# Side-chain swaps in a minibinder against RimP

A phenylalanine on a helix marked this site on RimP, a ribosome maturation factor from Cytophagales. The helix also carried isoleucines and acidic residues, and lay beside strands bearing further nonpolar side chains.

Target sequence: MEVKTIVDELREKGRVCVLDGSGKPVELIVPEHFQDKDDSQAIFLLVDLFQIRALAGQFSEIALDIIEFATKPTVYTSWASDLLKKGPIHVEKVKFSILKKGFWNNIVFSFSRPLVVQHGKKEEAIGSVSEKFPLFQGEVKKLFLSAEGDVKIGE

Starting binder, 64 residues: GRLLPPESLERVEREMERMAREKGVDPAIARMFLEKFLEMRGVMTDEQILETFANVAEFLAEPN

A model of the two together, with the target as the first chain:
């Protein structure tokens, strides 16, 4: 499937499920379409460090630099901002990631807004893509970062 | 308190350099973070700086 086809489905229906390069179902959801039945620990995919502010508050220069210089796929956890109205929040925390490159990053870039990602259902997939989804395979780093300056590994 | 002198700036700097080297962090990236943490002296204690820098260095470490 092409990036444009996936983005068009997101714009039309607010969600899309596709199989990744390993055959794993990956579901992308526009935040306004996120429902109570969805995974409260799903991950916001961002393309821009400025998008963090609406999710988790204003991060310090040090915290933003950590994210900028990360070279491996990473899921960040932080305290959810009061501004965050739609999307996954679990025990007052939000998860997000910046993929920085690749097919999946191009989807979020082309959509031009944060997307929610969760494990999908294979029967709901409308097609497949060749690239593996980087947060669902391999060693994915986990880091807690807060606007208050906390840094904790494995959170 | 006052009876215990603060660690010297040079000791905190050397310890951060050692942590980054042991973890294999890119030296230029390590220096940038080290300098930013040294500027936080007075807001963070030297213990807080060293603990936080250790976590950052571990996170930024290149695997094998």
């Amino acid at each position: 499937m092409e990036v444009k086809t996936i983005v068009d489905e997101l714009r039309e229906k607010g969600r899309v499920c596709v199989l990744d390069g390993s055959g794993k179902p990956v579901e992308l959801i526009v935040p306004e379409h996120f429902q109570d039945k969805d995974d409260s620990q799903a991950i916001f995919l961002l393309v821009d460090l400025f998008q963090i502010r609406a999710l988790a508050g204003q991060f310090s220069e040090i915290a933003l630099d950590i994210i900028e210089f990360a070279t491996k796929p990473t899921v960040y956890t932080s305290w959810a901002s009061d501004l965050l109205k739609k999307g996954p929040i679990h025990v007052e925390k939000v998860k997000f990631s910046i993929l920085k490159k690749g097919f999946w990053n191009n989807i979020v870039f082309s959509f031009s807004r944060p997307l929610v990602v969760q494990h999908g259902k294979k029967e709901e997939a409308i097609g497949s893509v060749s690239e593996k989804f980087p947060l669902f395979q391999g060693e994915v780093k986990k880091l807690f970062l807060s606007a208050e300056g906390d840094v904790k590994i494995g959170e | 308190g006052r009876l215990l002198p603060p660690e010297s700036l040079e000791r905190v700097e050397r310890e951060m350099e050692r942590m980054a080297r042991e973890k294999g962090v890119d030296p230029a990236i390590a220096r940038m973070f080290l300098e930013k943490f040294l500027e936080m002296r007075g807001v963070m204690t030297d213990e807080q700086i060293l603990e936080t820098f250790a976590n950052v260095a571990e996170f930024l470490a290149e695997p094998n």

The binder's second helix lay along the target's helix, from Glu61 to Phe69, while its third reached across to the strand residues Lys141, Leu143, Val151 and Ile153. All structures here were predicted, and every verdict on binding was computed from them rather than measured. Each variant was built on, and compared with, the best design so far, called the baseline.

## E58Y

E58Y left predicted binding about the same. On the binder's third helix, Glu58 had only grazed the target's Lys141 and Ile153. Tyrosine settled against Ile153, but the added packing brought no clear benefit, and the swap was not kept.

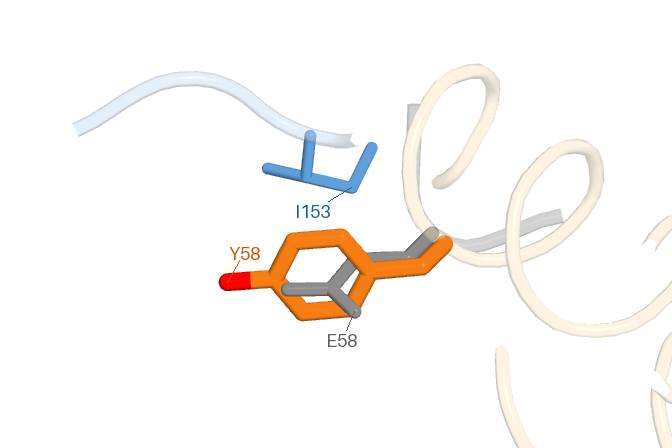
E58Y beside target Ile153, with the old side chain in gray, the new one in orange and target residues in blue. Only one of the repeated predictions is pictured each time, with dashes for its possible hydrogen bonds; the text goes by what most predictions agree on, which may be fewer bonds.

## Q48R

With Q48R, predicted binding was far stronger. Gln48, on the binder's third helix, had no lasting partner, whereas arginine formed a salt bridge with the target's Asp150. Its length and positive charge probably let it engage an acid that the binder had left unused. This variant became the baseline.

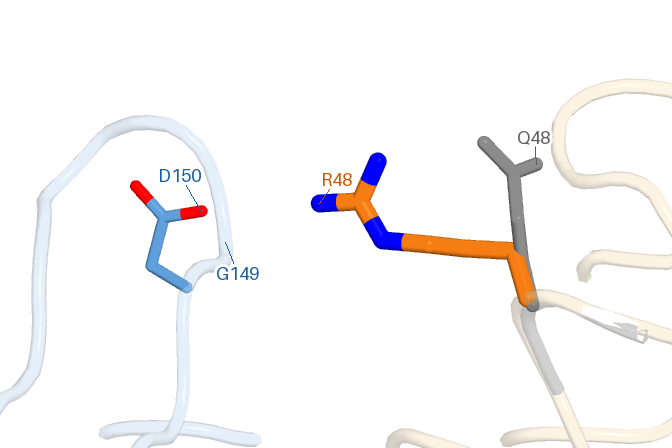
Q48R with target Gly149 and Asp150.

## F33A/A61R

F33A/A61R was predicted to impair binding severely. Phe33, on the binder's second helix, had rested on the target's Ile62, Asp65, Ile66 and Phe69, and the backbone of binder loop residue Ala61 had hydrogen-bonded to target Lys141. The variant could not be placed reliably on the target. Removing the ring was a plausible cause, but the arginine may also have contributed. Both swaps were dropped.

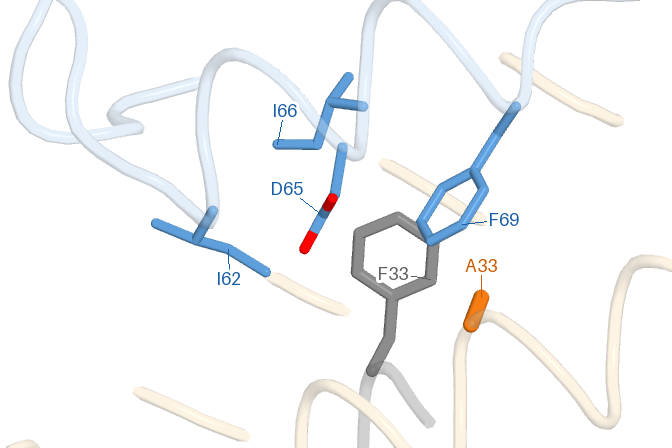
F33A with target Ile62, Asp65, Ile66 and Phe69.

## F59Y/L60K

Predicted affinity was far lower for F59Y/L60K. On the binder's third helix, Phe59 had occupied a pocket formed by the target's Ile66, Ala70, Thr74, Tyr76, Lys141 and Leu143, while Leu60 leaned on target Phe69. No dependable binding mode emerged. A hydroxyl and a charge may both have been costly on this largely nonpolar surface, though their effects could not be separated. Neither was kept.

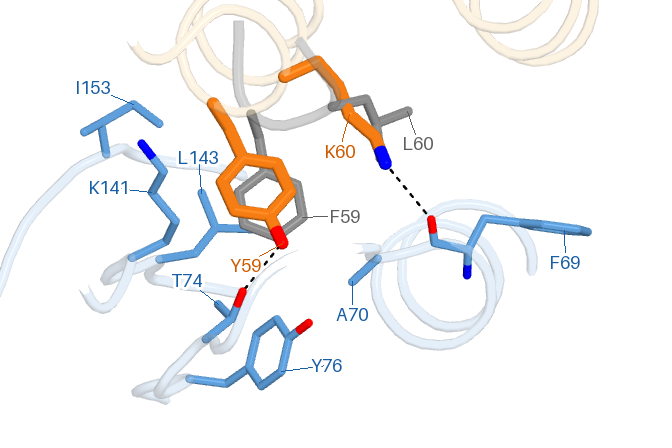
F59Y/L60K with target residues including Phe69, Ala70, Thr74, Lys141 and Leu143.

## F33Y

The F33Y variant was predicted to bind far more weakly and was discarded. The binder's Phe33 had covered the target helix from Ile62 to Phe69, and adding just a hydroxyl left the complex without a trustworthy arrangement. The ring probably sat too snugly to accommodate an extra polar group.

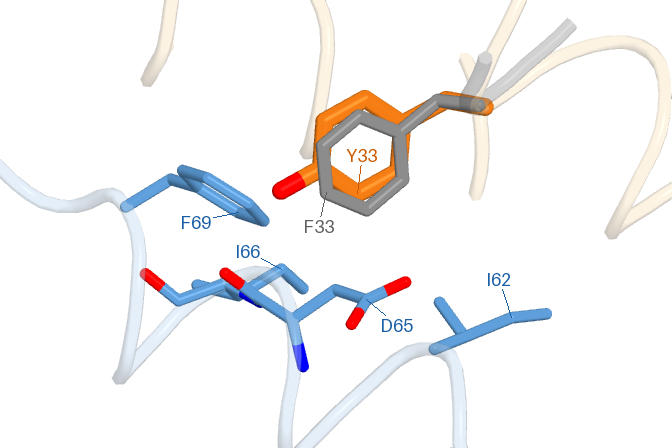
F33Y with target Ile62, Asp65, Ile66 and Phe69.

## K36Q

K36Q lowered predicted affinity. From the binder's second helix, Lys36 had formed salt bridges with the target's Glu61 and Asp65 and packed against Glu61 and Ile62. Glutamine still touched Ile62 and hydrogen-bonded to Asp65, but lost Glu61. A neutral amide appeared to be a poor substitute for a positive charge between these acids, so lysine stayed.

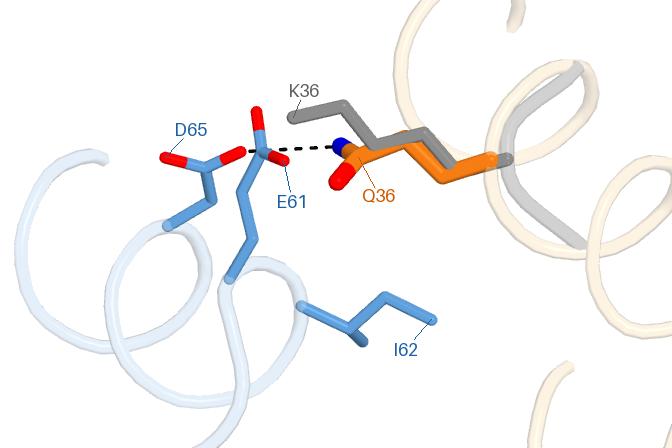
K36Q with target Glu61, Ile62 and Asp65.

## T52N

T52N was predicted to improve binding. Thr52, on the binder's third helix, had simply packed against the target's Val151. Asparagine lay against target Asp150 and hydrogen-bonded both to it and to the Val151 backbone, suggesting that an amide better matched the polar groups along this strand. Elsewhere, the binder's Met40 took over from Phe33 in touching target Ile62. The swap joined Q48R in the baseline.

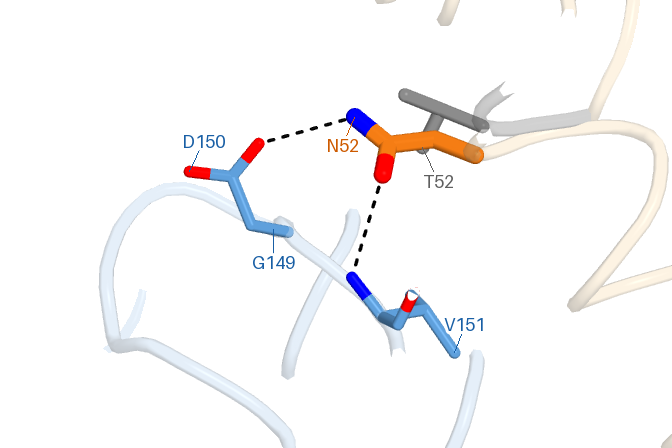
T52N with target Gly149, Asp150 and Val151.

## I29L/L60F

Predicted binding was stronger with I29L/L60F. On the binder's second helix, Leu29 met the target's Phe69 as isoleucine had. On the third, Phe60 kept leucine's contact with Phe69 and also reached target Ile66. Meanwhile, binder Phe33 lost touch with Phe69, and binder Phe59 with target Tyr76. The larger ring at 60 may have filled the space better, but neither swap was tested alone. Both were carried forward.

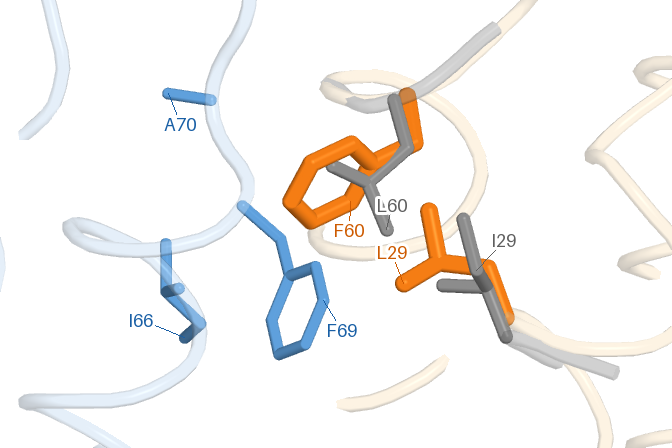
I29L/L60F with target Ile66, Phe69 and Ala70.

## V43K

V43K made no real difference to predicted affinity. Neither valine nor lysine held a steady contact with the target from this binder loop, so the new charge apparently had nothing to pair with. The baseline stood.

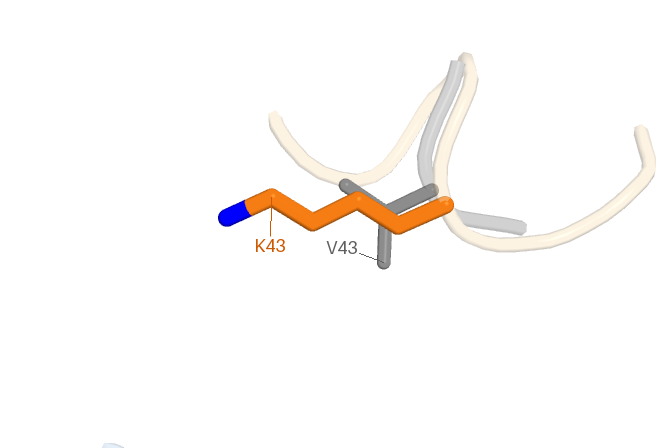
V43K, with no target residue near enough to draw.

## M40L/T45S

The M40L/T45S variant was predicted to bind about as tightly as the baseline. Leucine on the binder's second helix reproduced methionine's packing on target Ile62, and loop position 45 had no regular target partner before or after. Binder Phe33 regained Ile62, while binder Val56 lost target Ile66. These conservative swaps seemed tolerated but were not adopted.

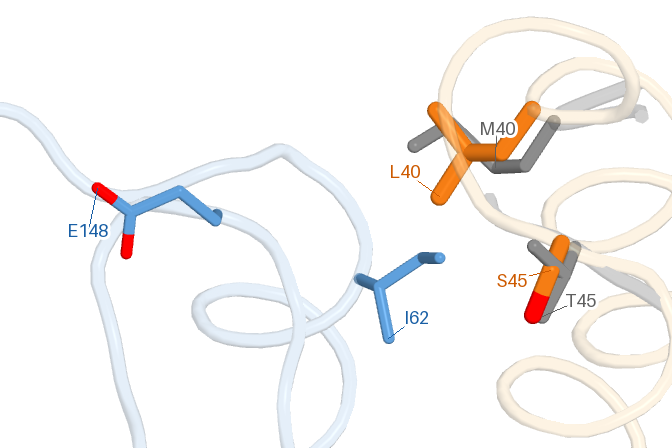
M40L/T45S with target Ile62 and Glu148.

## F59L

For F59L, predicted binding was far weaker. The binder's Phe59 had bridged the target's helix and strands. Leucine retained target Lys141 and Leu143 but lost Ile66, Ala70, Thr74 and the backbone hydrogen bond to Lys141. Binder Met40 also left target Ile62, and new contacts from binder Met44 to target Gly149 and binder Ala61 to target Lys72 did not compensate. Leucine was probably too small to span the pocket, and phenylalanine remained.

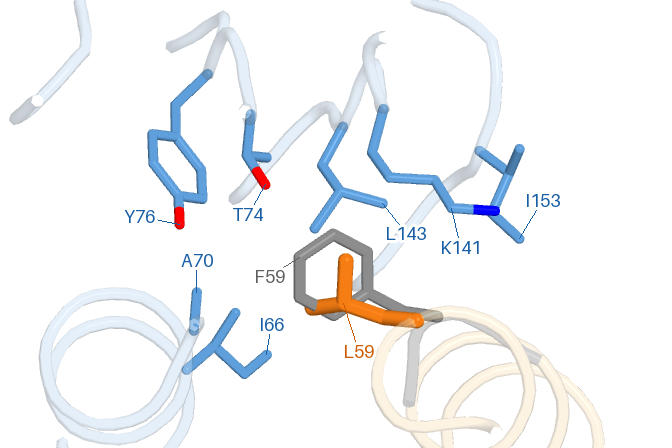
F59L with target residues including Ile66, Ala70, Thr74, Lys141 and Leu143.

## R2P/P5S

Predicted affinity held level with R2P/P5S. Both positions lay in the binder's N-terminal loop, where neither the old nor the new residues engaged the target consistently. The pair was set aside.

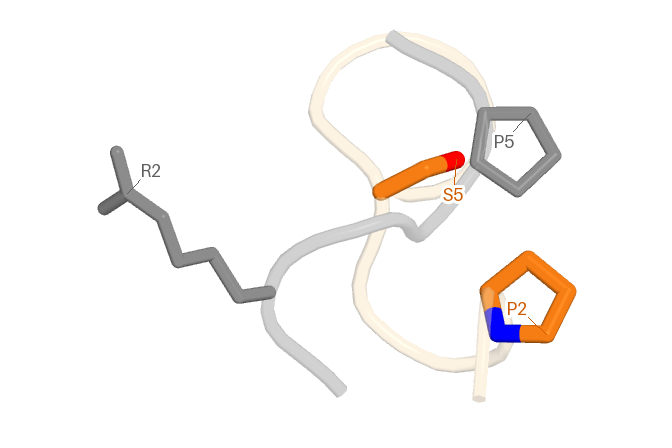
R2P/P5S, with the old binder laid onto the new pose and no target residue close enough to show.

## L3D

L3D left predicted binding essentially unchanged. The swap replaced a nonpolar side chain with an acid in the binder's N-terminal loop, but neither had a stable contact with the target. The baseline kept Leu3.

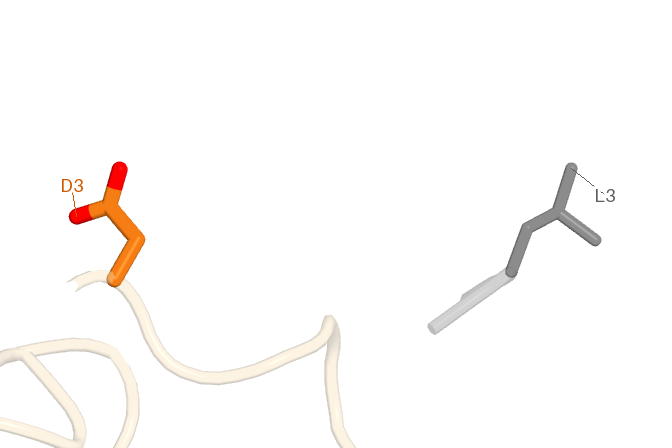
L3D, with the old binder superimposed on the new pose and no target residue within drawing range.

## F60W

F60W was predicted to impair binding sharply. The binder's Phe60 had packed on the target's Ile66 and Phe69, whereas tryptophan left both and merely brushed target Lys141. Other contacts shifted too: binder Phe33 regained Phe69, for example, but binder Met32, Met40 and Asn55 lost target Asp65, Ile62 and Ile153, respectively. The double ring was probably too bulky for a space that had accepted leucine and phenylalanine. The swap was rejected.

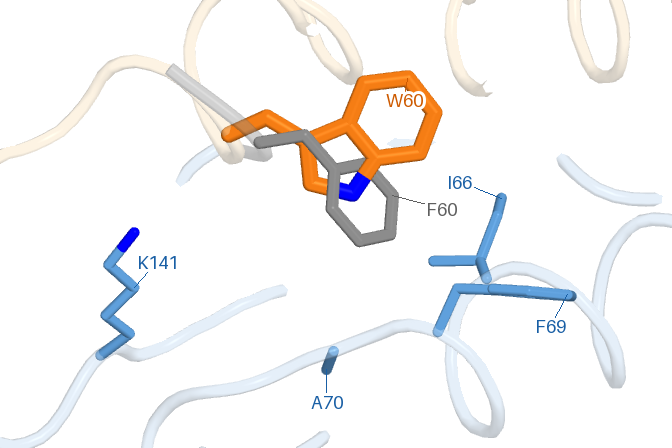
F60W with target Ile66, Phe69, Ala70 and Lys141.

## R48M

With R48M, the binder was predicted to bind more weakly. Its Arg48 had formed a salt bridge with target Asp150, while methionine, long but uncharged, found no steady partner. Taken with the original glutamine, this suggested that the position needed charge and that reach alone was insufficient. Arginine was retained.

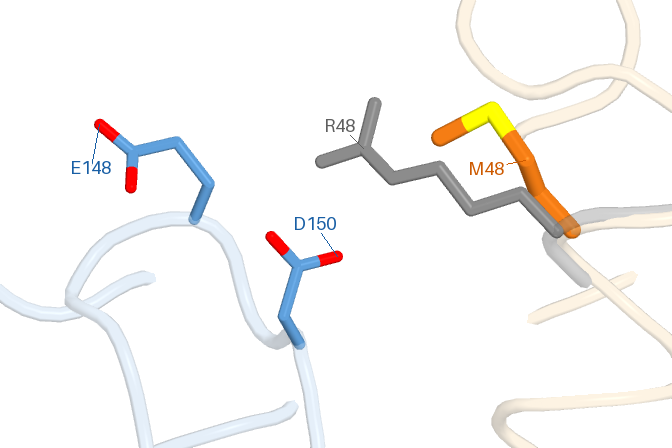
R48M with target Glu148 and Asp150.

## E58N/F59Y

Predicted affinity was lower for E58N/F59Y. Binder Glu58 had packed on target Ile153, which asparagine only skimmed. Binder Tyr59 stayed against the target's Ala70, Thr74, Lys141 and Leu143, and gained hydrogen bonds to Thr74 and the Lys72 backbone. However, it lost target Ile66 and the backbone hydrogen bond to Lys141, and binder Val56 also left Ile66. The new polar contacts may not have repaid the lost packing, although the two swaps could not be judged separately. Neither was carried forward.

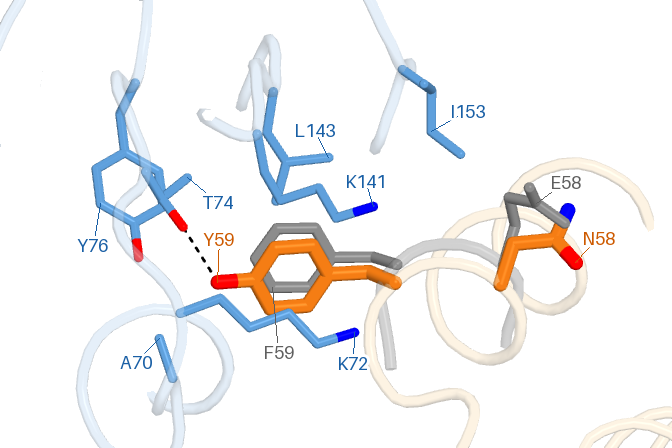
E58N/F59Y with target residues including Ala70, Lys72, Thr74, Lys141, Leu143 and Ile153.

## The final design: I29L/Q48R/T52N/L60F

The best design carried I29L/Q48R/T52N/L60F. It was predicted to bind far more tightly than the starting binder, and its interface was modelled with confidence.

Final sequence: GRLLPPESLERVEREMERMAREKGVDPALARMFLEKFLEMRGVMTDERILENFANVAEFFAEPN

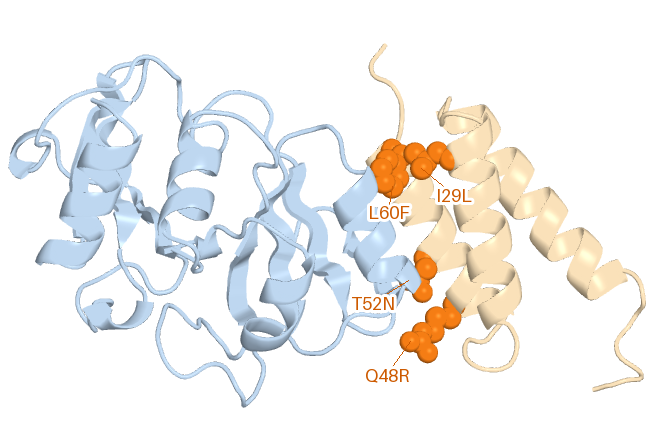
The whole final complex, with the target in pale blue, the binder in pale orange and side chains that differ from the start as orange spheres.

## What the predictions favored

The predictions favored a closely fitted nonpolar core around the target's Ile66 and Phe69. Binder Phe33 lay on the target helix, Phe59 spanned the pocket between that helix and the strands, and Phe60, introduced together with Leu29, covered Ile66 and Phe69. Binder Leu29, Met32, Phe37, Met40 and Val56 supplied the surrounding packing.

Around this core, the predictions favored positive charges facing the target's acids: binder Lys36 against Glu61 and Asp65, and binder Arg48 against Asp150. An amide suited binder position 52, where asparagine joined binder Asn55 in hydrogen-bonding to the backbone of target Val151.

The changes to avoid were a hydroxyl on binder Phe33, a smaller leucine at 59, a bulkier tryptophan at 60, and neutral replacements for the charges at 36 and 48. Tyrosine at 59 appeared only in paired swaps, both with weaker predicted binding. Tyrosine at 58 and the swaps tried at binder positions 2, 3, 5, 40, 43 and 45 offered no clear predicted gain.